# Exploring an antibody interface with cytochrome c

Our target was cytochrome c from an Acidobacteriota bacterium.

Target sequence: MKRFAKASEFVFLTFLLATGWAGLSASSAQAKEPASTVFDAKCAMCHAKDGSGNTPMGKNMKVPDFRSKAVQSKSNADLATIIEKGKGMMPQYGSQFSKEEINDMVAYIRKLGAKK

Starting antibody Fv, with each chain numbered sequentially: VH: EVQLQESGPSLVKPSQTLSLTCSVTGDSITNNFWSWIRKFPGNKLEYMGYIFFDGSIRYHPSLKSRISITRDTSKNQHYLQLSSVTTEDTATYYCANGLLEYWGEGTLVTVSA VL: DIVLTQSPATLSVTPGDSVSLSCRASQSVEEKLHWYQQKSHESPRLLIKYASELQSGIPSRFSGSGSGTDFTLSINSVETEDFGMYFCQQDKDFPFTFGGGTKLEIK

The two are predicted to dock like this:
Amino acid sequence: MKRFAKASEFVFLTFLLATGWAGLSASSAQAKEPASTVFDAKCAMCHAKDGSGNTPMGKNMKVPDFRSKAVQSKSNADLATIIEKGKGMMPQYGSQFSKEEINDMVAYIRKLGAKK
Amino acid sequence: EVQLQESGPSLVKPSQTLSLTCSVTGDSITNNFWSWIRKFPGNKLEYMGYIFFDGSIRYHPSLKSRISITRDTSKNQHYLQLSSVTTEDTATYYCANGLLEYWGEGTLVTVSA
Amino acid sequence: DIVLTQSPATLSVTPGDSVSLSCRASQSVEEKLHWYQQKSHESPRLLIKYASELQSGIPSRFSGSGSGTDFTLSINSVETEDFGMYFCQQDKDFPFTFGGGTKLEIK
């Protein structure tokens, strides 16, 4: 009878689904948005999309240009602390972002500072 | 041309929640961040807290357990709630933008039995 | 918390006098010190931002100076409309704080 041939096909398909679980687990690790998207949503009103601080609010608050040597000479730890704890009018982001997300934002600030 | 106006009750009983509305005209509230300030009898001013562009809040540490600042961008309004009030909360309450450039007219709130 | 101490508490002057109001911070606020005027039954009005920047629409007889911990608001030739309360305010560190005020009154 033909039941055993169909059973082996189901077992083969079950094995393929098991390997697909490893791939699904990897894709489900999308816990963060790109740093550029987060920056544009949360930071650019004051810092500008290019990190220059050339917005009406950024000028009023006197935010530093991220491209300046004063900002780029700070250590990664110092920049991460500013993002985590806030500074002046800038809110603290330590409860909103993981340390990894803060470090990704620091890397993005470095990228903005490398542009002319 | 940006104008702010506080509204809400002028008398609140102890243990109740003080609720105030700040209505903004002349610009969208999305173009700024917004704060509440109060002035006690005797001319003492206190910065109570703010709501930032992304909805992040920051509250004066002495008020953190009792204060809520929120906004409704579709109504162009932001709000103050202060729970469990006592007579020590009697003050004139002002709304302002975050840089304190534009102030409302202020509203006296008396907390009395 | 950064404490701002204003002196004198009251300053009695005749219109036409020039005056200086003091604000001292308990620790450096850099230039993040701002000055407000409040007349009776009015809301505060921003006069000077960042220690020395005159706000748009404020008469040029008002000026500010200082940095760090010691700040001065100067009024050159006081006018009758200038009488009222004057407050300094810092936004260097949260919580942001105000001074206790100086009352400018007619002699």

All structures and binding effects here were computed rather than measured, so they may be mistaken.

## 1. VH S56T and VL K92H

We began with two substitutions. VH S56 lay against target P91 and hydrogen-bonded to Q96, while VL K92 grazed target G88.

The pair gave a predicted gain and became the incumbent, our best design so far. Threonine kept serine's contacts, and the histidine backbone hydrogen-bonded to that of G88. That bond may have helped, but we could not separate the two substitutions.

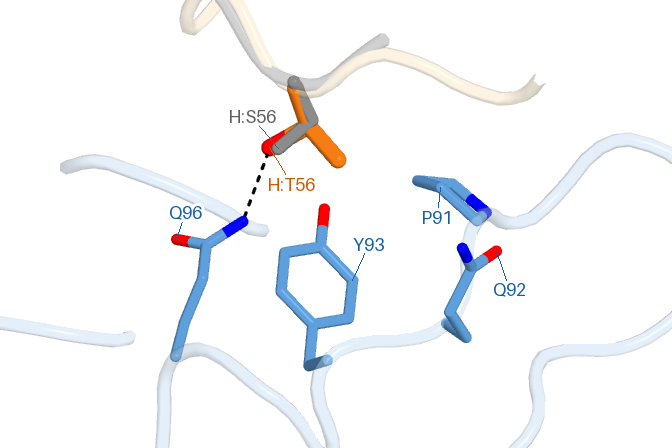
VH S56T near target P91, Q92, Y93 and Q96, with the old side chain gray, the new one orange and the target blue. Dashes in these pictures mark polar contacts in a single prediction; only those that persist from model to model count as bonds in the text.

## 2. VL Y50I

VL Y50 rested against target K62 and hydrogen-bonded to the N60 backbone.

Isoleucine brought a predicted loss, so the incumbent stayed. It still touched K62 but had no hydroxyl for N60. Losing a polar contact without replacement probably explained the cost.

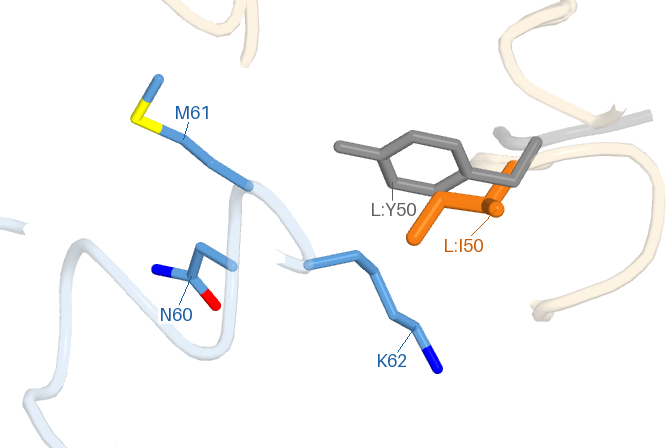
VL Y50I beside target N60, M61 and K62.

## 3. VH F52Y

This candidate added a hydroxyl to VH F52, whose ring met target C46 and P91.

The prediction hardly moved, and phenylalanine remained. Tyrosine kept P91 and bonded to the target's M89 backbone, but VH Y50 lost its own bond there, and VH R58 lost those to target G88 and M90. The exchanges apparently balanced in this setting.

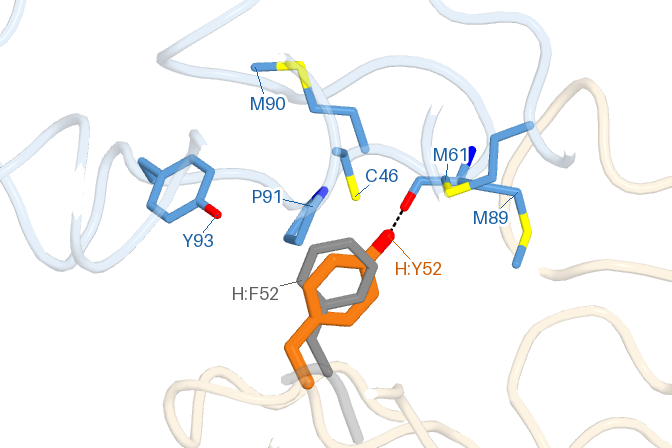
VH F52Y among target C46, M89, M90 and P91.

## 4. VH D54T

VH D54 formed a salt bridge with target K42. What happened with a neutral threonine?

The answer was a predicted loss, and aspartate stayed. Threonine only brushed K42, and VH R58 lost bonds to target M90 and Q92. Extra contacts from VL Y50 did not compensate, suggesting that the charge pair mattered.

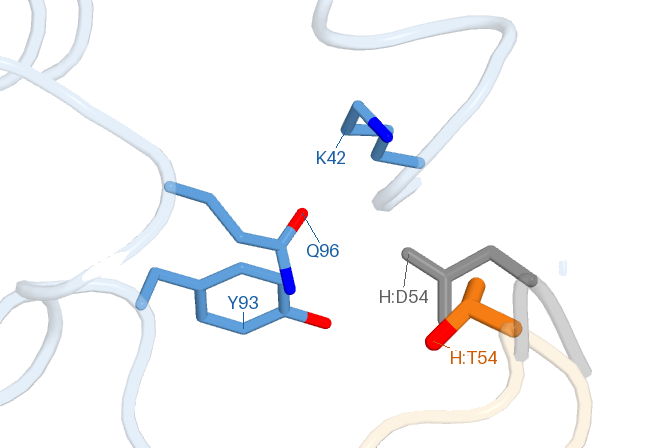
VH D54T near target K42, Y93 and Q96.

## 5. VH F52Y and VL Y50I

Here two earlier substitutions met, changing the VH ring on target C46 and P91 and the VL tyrosine at target N60 and K62.

A large predicted loss ruled the pair out. VH Y52 again bonded to target M89 while VH Y50 and R58 lost their backbone bonds, and the N60 bond vanished too. Perhaps the VH rearrangement was tolerable only while VL held on.

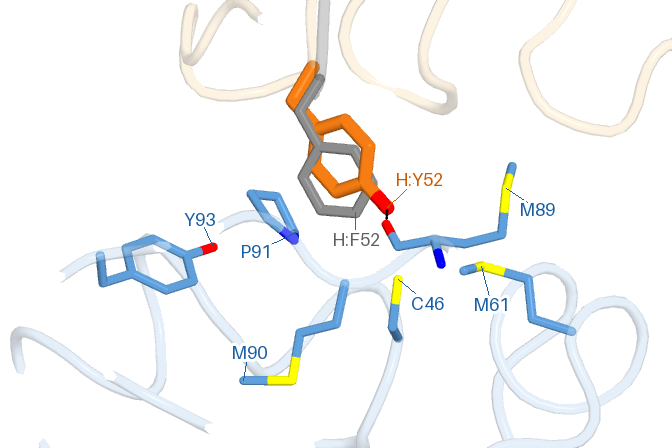
VH F52Y, from the paired candidate, near target C46, M89 and P91.

## 6. VH N32K and VH I57S

Both residues sat at the fringe: VH N32 skimmed target M57, and VH I57 skimmed target Q92.

The predicted loss was large, and neither was kept. Neither replacement contacted the target steadily. Next door, VH T56 let go of target P91 and Q96, and VH R58 lost its Q92 bond. Isoleucine may have supported this CDR-H2 loop, although the lysine could also have been responsible.

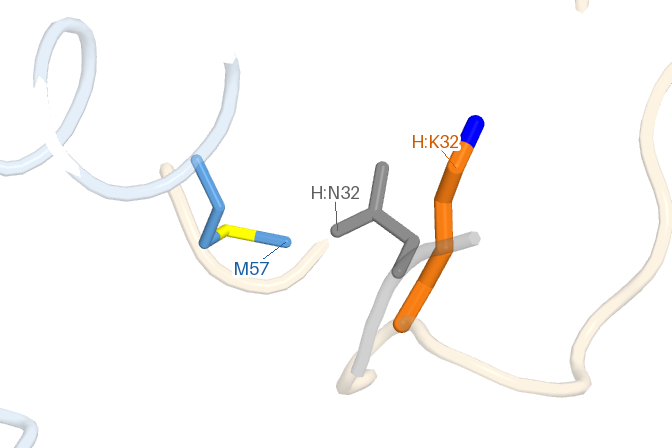
VH N32K with target M57.

## 7. VL Y50V

We returned to the VL tyrosine that engaged target N60 and K62, this time with valine.

Again we saw a predicted loss, and the incumbent held. Like isoleucine, valine touched K62 without bonding to N60, so hydrophobic contact alone seemed insufficient.

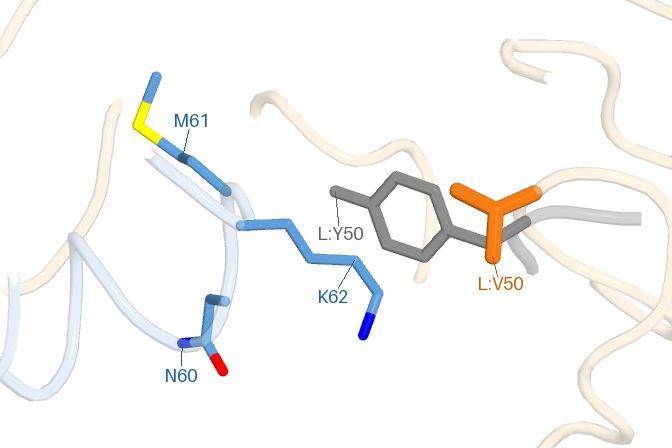
VL Y50V alongside target N60, M61 and K62.

## 8. VH Y50V

On the other chain, VH Y50 hydrogen-bonded to the target's M89 backbone and leaned on P91.

Predicted binding was essentially unchanged, and tyrosine was retained. Valine made no lasting target contact, and the contacts did not explain why that cost so little.

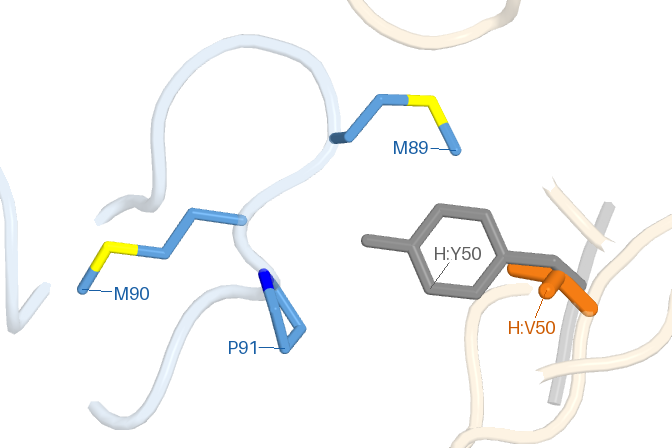
VH Y50V near target M89, M90 and P91.

## 9. VL F94W

VL F94, in CDR-L3, had no consistent contact with the target. Tryptophan gave it a larger ring system.

A predicted gain made this the new incumbent. Tryptophan made no steady contact either, but hydrogen bonds appeared from VH D54 to target Y93 and from VH E101 to target N60. The effect was presumably indirect, perhaps through how the two domains sat together.

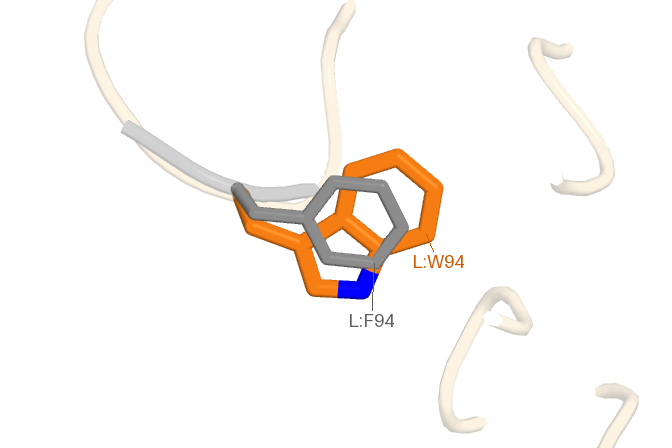
VL F94W, with no target residue close enough to draw.

## 10. VL F96A

Nearby, VL F96 pressed against target G88 and M89. Alanine removed its ring.

This produced a predicted gain and was carried forward. Alanine itself had no steady target contact, but VH Y47, VH Y50 and VL W94 now gathered against M89, although VH L99 left it and VH D54 lost its bond to target Y93. Less bulk probably let the methionine settle among those aromatic rings.

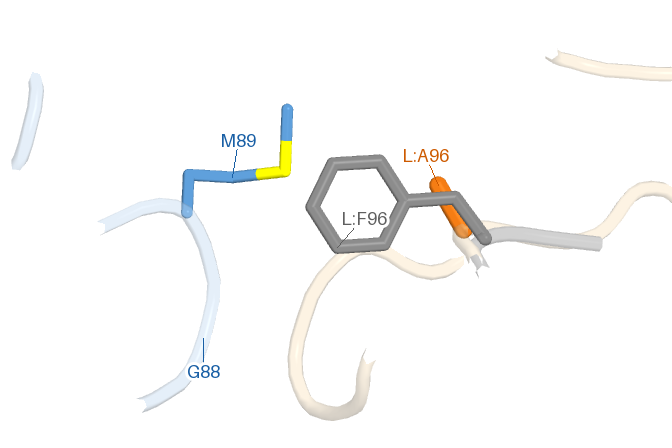
VL F96A beside target G88 and M89.

## 11. VH T56Y

By now VH T56 touched target P91 and Y93 and hydrogen-bonded to Q96.

With tyrosine came a predicted loss, so threonine stayed. The ring kept P91 and bonded to the target's Q92 backbone, but gave up Y93 and Q96, while VH I57 lost its backbone bond to Q92. A small hydroxyl-bearing residue seemed to fit better.

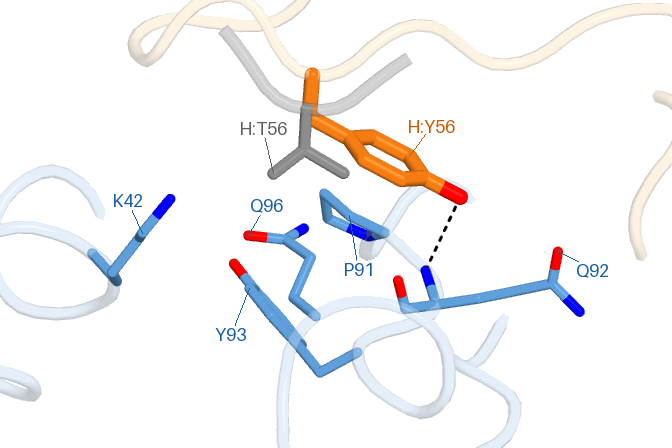
VH T56Y among target P91, Q92, Y93 and Q96.

## 12. VL Y50D

This candidate put a negative charge where VL Y50 met target K62 and the N60 backbone.

The prediction came out about level, leaving the incumbent in place. Aspartate formed a salt bridge with K62, while VL K32 and K49 bonded to the backbones of target M61 and N60, respectively. These polar contacts plausibly replaced tyrosine's bond, even though VL K49 came near the like-charged K62.

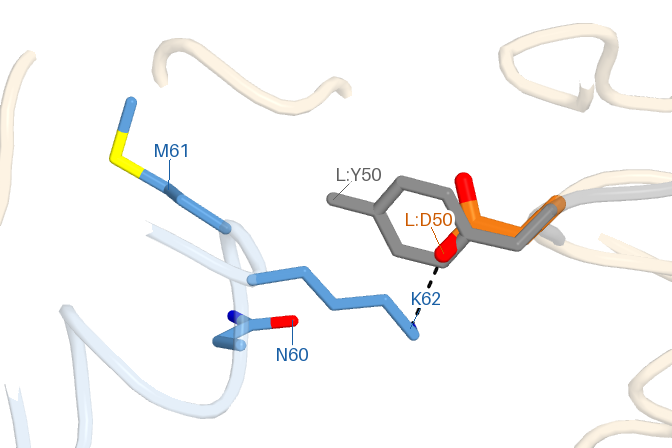
VL Y50D near target N60, M61 and K62.

## 13. VL H92K and VL W94F

These substitutions restored two starting residues. VL H92 now only grazed target G88, whereas VL W94 lay against target M89.

Together they gave a predicted loss and were dropped. Lysine also grazed G88, phenylalanine scarcely reached G88 or M89, and several CDR-H2 contacts disappeared. Looser packing around M89 was a possible cause, though this pair alone could not establish it.

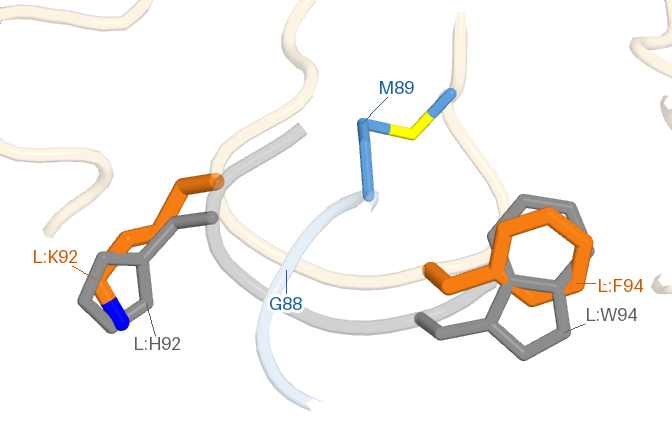
VL W94F and H92K with target G88 and M89.

## 14. VH R58H and VH L99T

VH R58 hydrogen-bonded to target Q92 and the G88 and M90 backbones, and touched P91. VH L99 rested on target N60 and M61.

The incumbent stayed, as this was a predicted loss. Histidine kept only P91, and threonine only M61. Histidine probably lacked the reach for arginine's bonding network, but reduced leucine packing may have contributed.

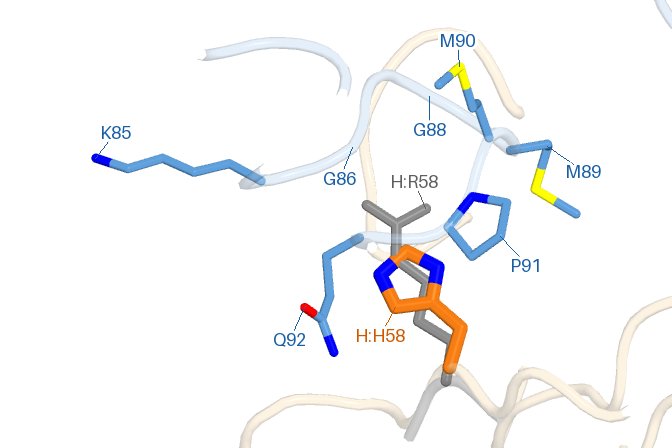
VH R58H near target G88, M90, P91 and Q92.

## 15. VL A96V

VL A96 had no regular partner on the target, and valine added modest bulk.

There was little predicted change, so alanine remained. Valine reached target M89 while VL W94 lost it, apparently trading one contact for another.

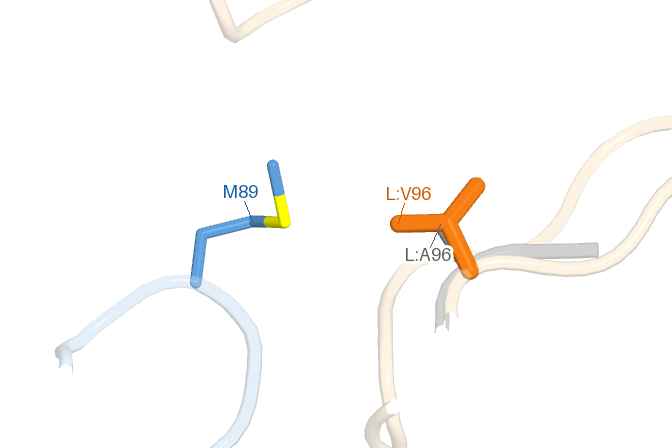
VL A96V beside target M89.

## 16. VL W94F

Here VL W94, lying against target M89, reverted to phenylalanine on its own.

A predicted loss followed, and tryptophan was kept. The smaller ring only brushed G88 and M89, and CDR-H2 lost contacts with target K42, Q92 and Y93. This substitution could therefore account for candidate 13's loss, with the larger ring probably helping to seat the wider interface.

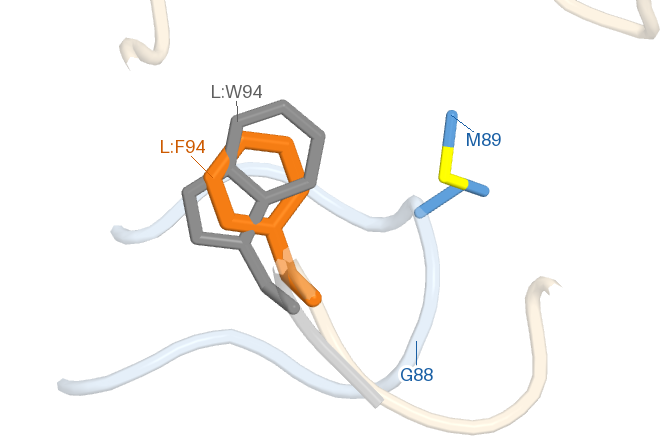
VL W94F near target G88 and M89.

## What this target wants from a binder

The best design was candidate 10, carrying VH S56T and VL K92H, F94W and F96A, a large predicted gain over the start.

Its sequence: VH: EVQLQESGPSLVKPSQTLSLTCSVTGDSITNNFWSWIRKFPGNKLEYMGYIFFDGTIRYHPSLKSRISITRDTSKNQHYLQLSSVTTEDTATYYCANGLLEYWGEGTLVTVSA VL: DIVLTQSPATLSVTPGDSVSLSCRASQSVEEKLHWYQQKSHESPRLLIKYASELQSGIPSRFSGSGSGTDFTLSINSVETEDFGMYFCQQDHDWPATFGGGTKLEIK

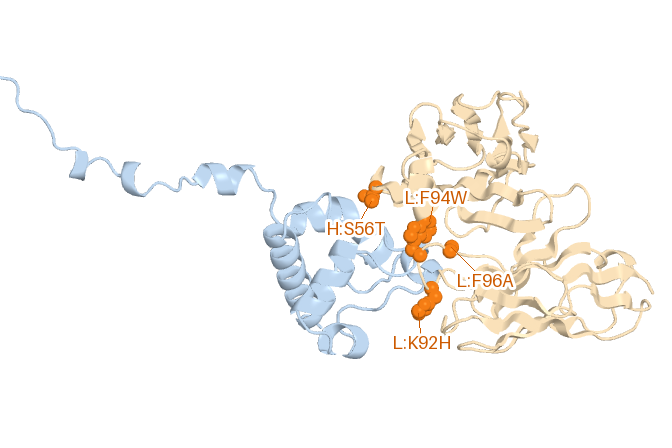
The final complex, with the target pale blue, the binder pale orange and the substituted side chains as orange spheres.

So what did the predictions favor? Around target M89, they favored an aromatic cradle of VH F33, Y47 and Y50 with VL W94, although VH Y50 was replaceable when tried earlier. Tryptophan suited VL 94, and alanine or valine suited VL 96. Phenylalanine fared worse at both.

In CDR-H2, they favored an acid at VH 54 facing target K42, a small hydroxyl-bearing residue at VH 56 near target Q96, and probably arginine at VH 58 for the target's exposed loop backbone. VH F52, F53 and L99 supplied hydrophobic contact across target P91, M45, M57 and M61. Near target N60 and K62, the preference was for a polar partner at VL 50, either tyrosine or aspartate, alongside the salt bridge from VL E53.

The predictions argued against aliphatic residues at VL 50, especially isoleucine combined with VH F52Y, and against neutralizing VH 54 or placing a bulky ring at VH 56. They also disfavored the VH pairs N32K with I57S and R58H with L99T, whose individual effects remained unresolved.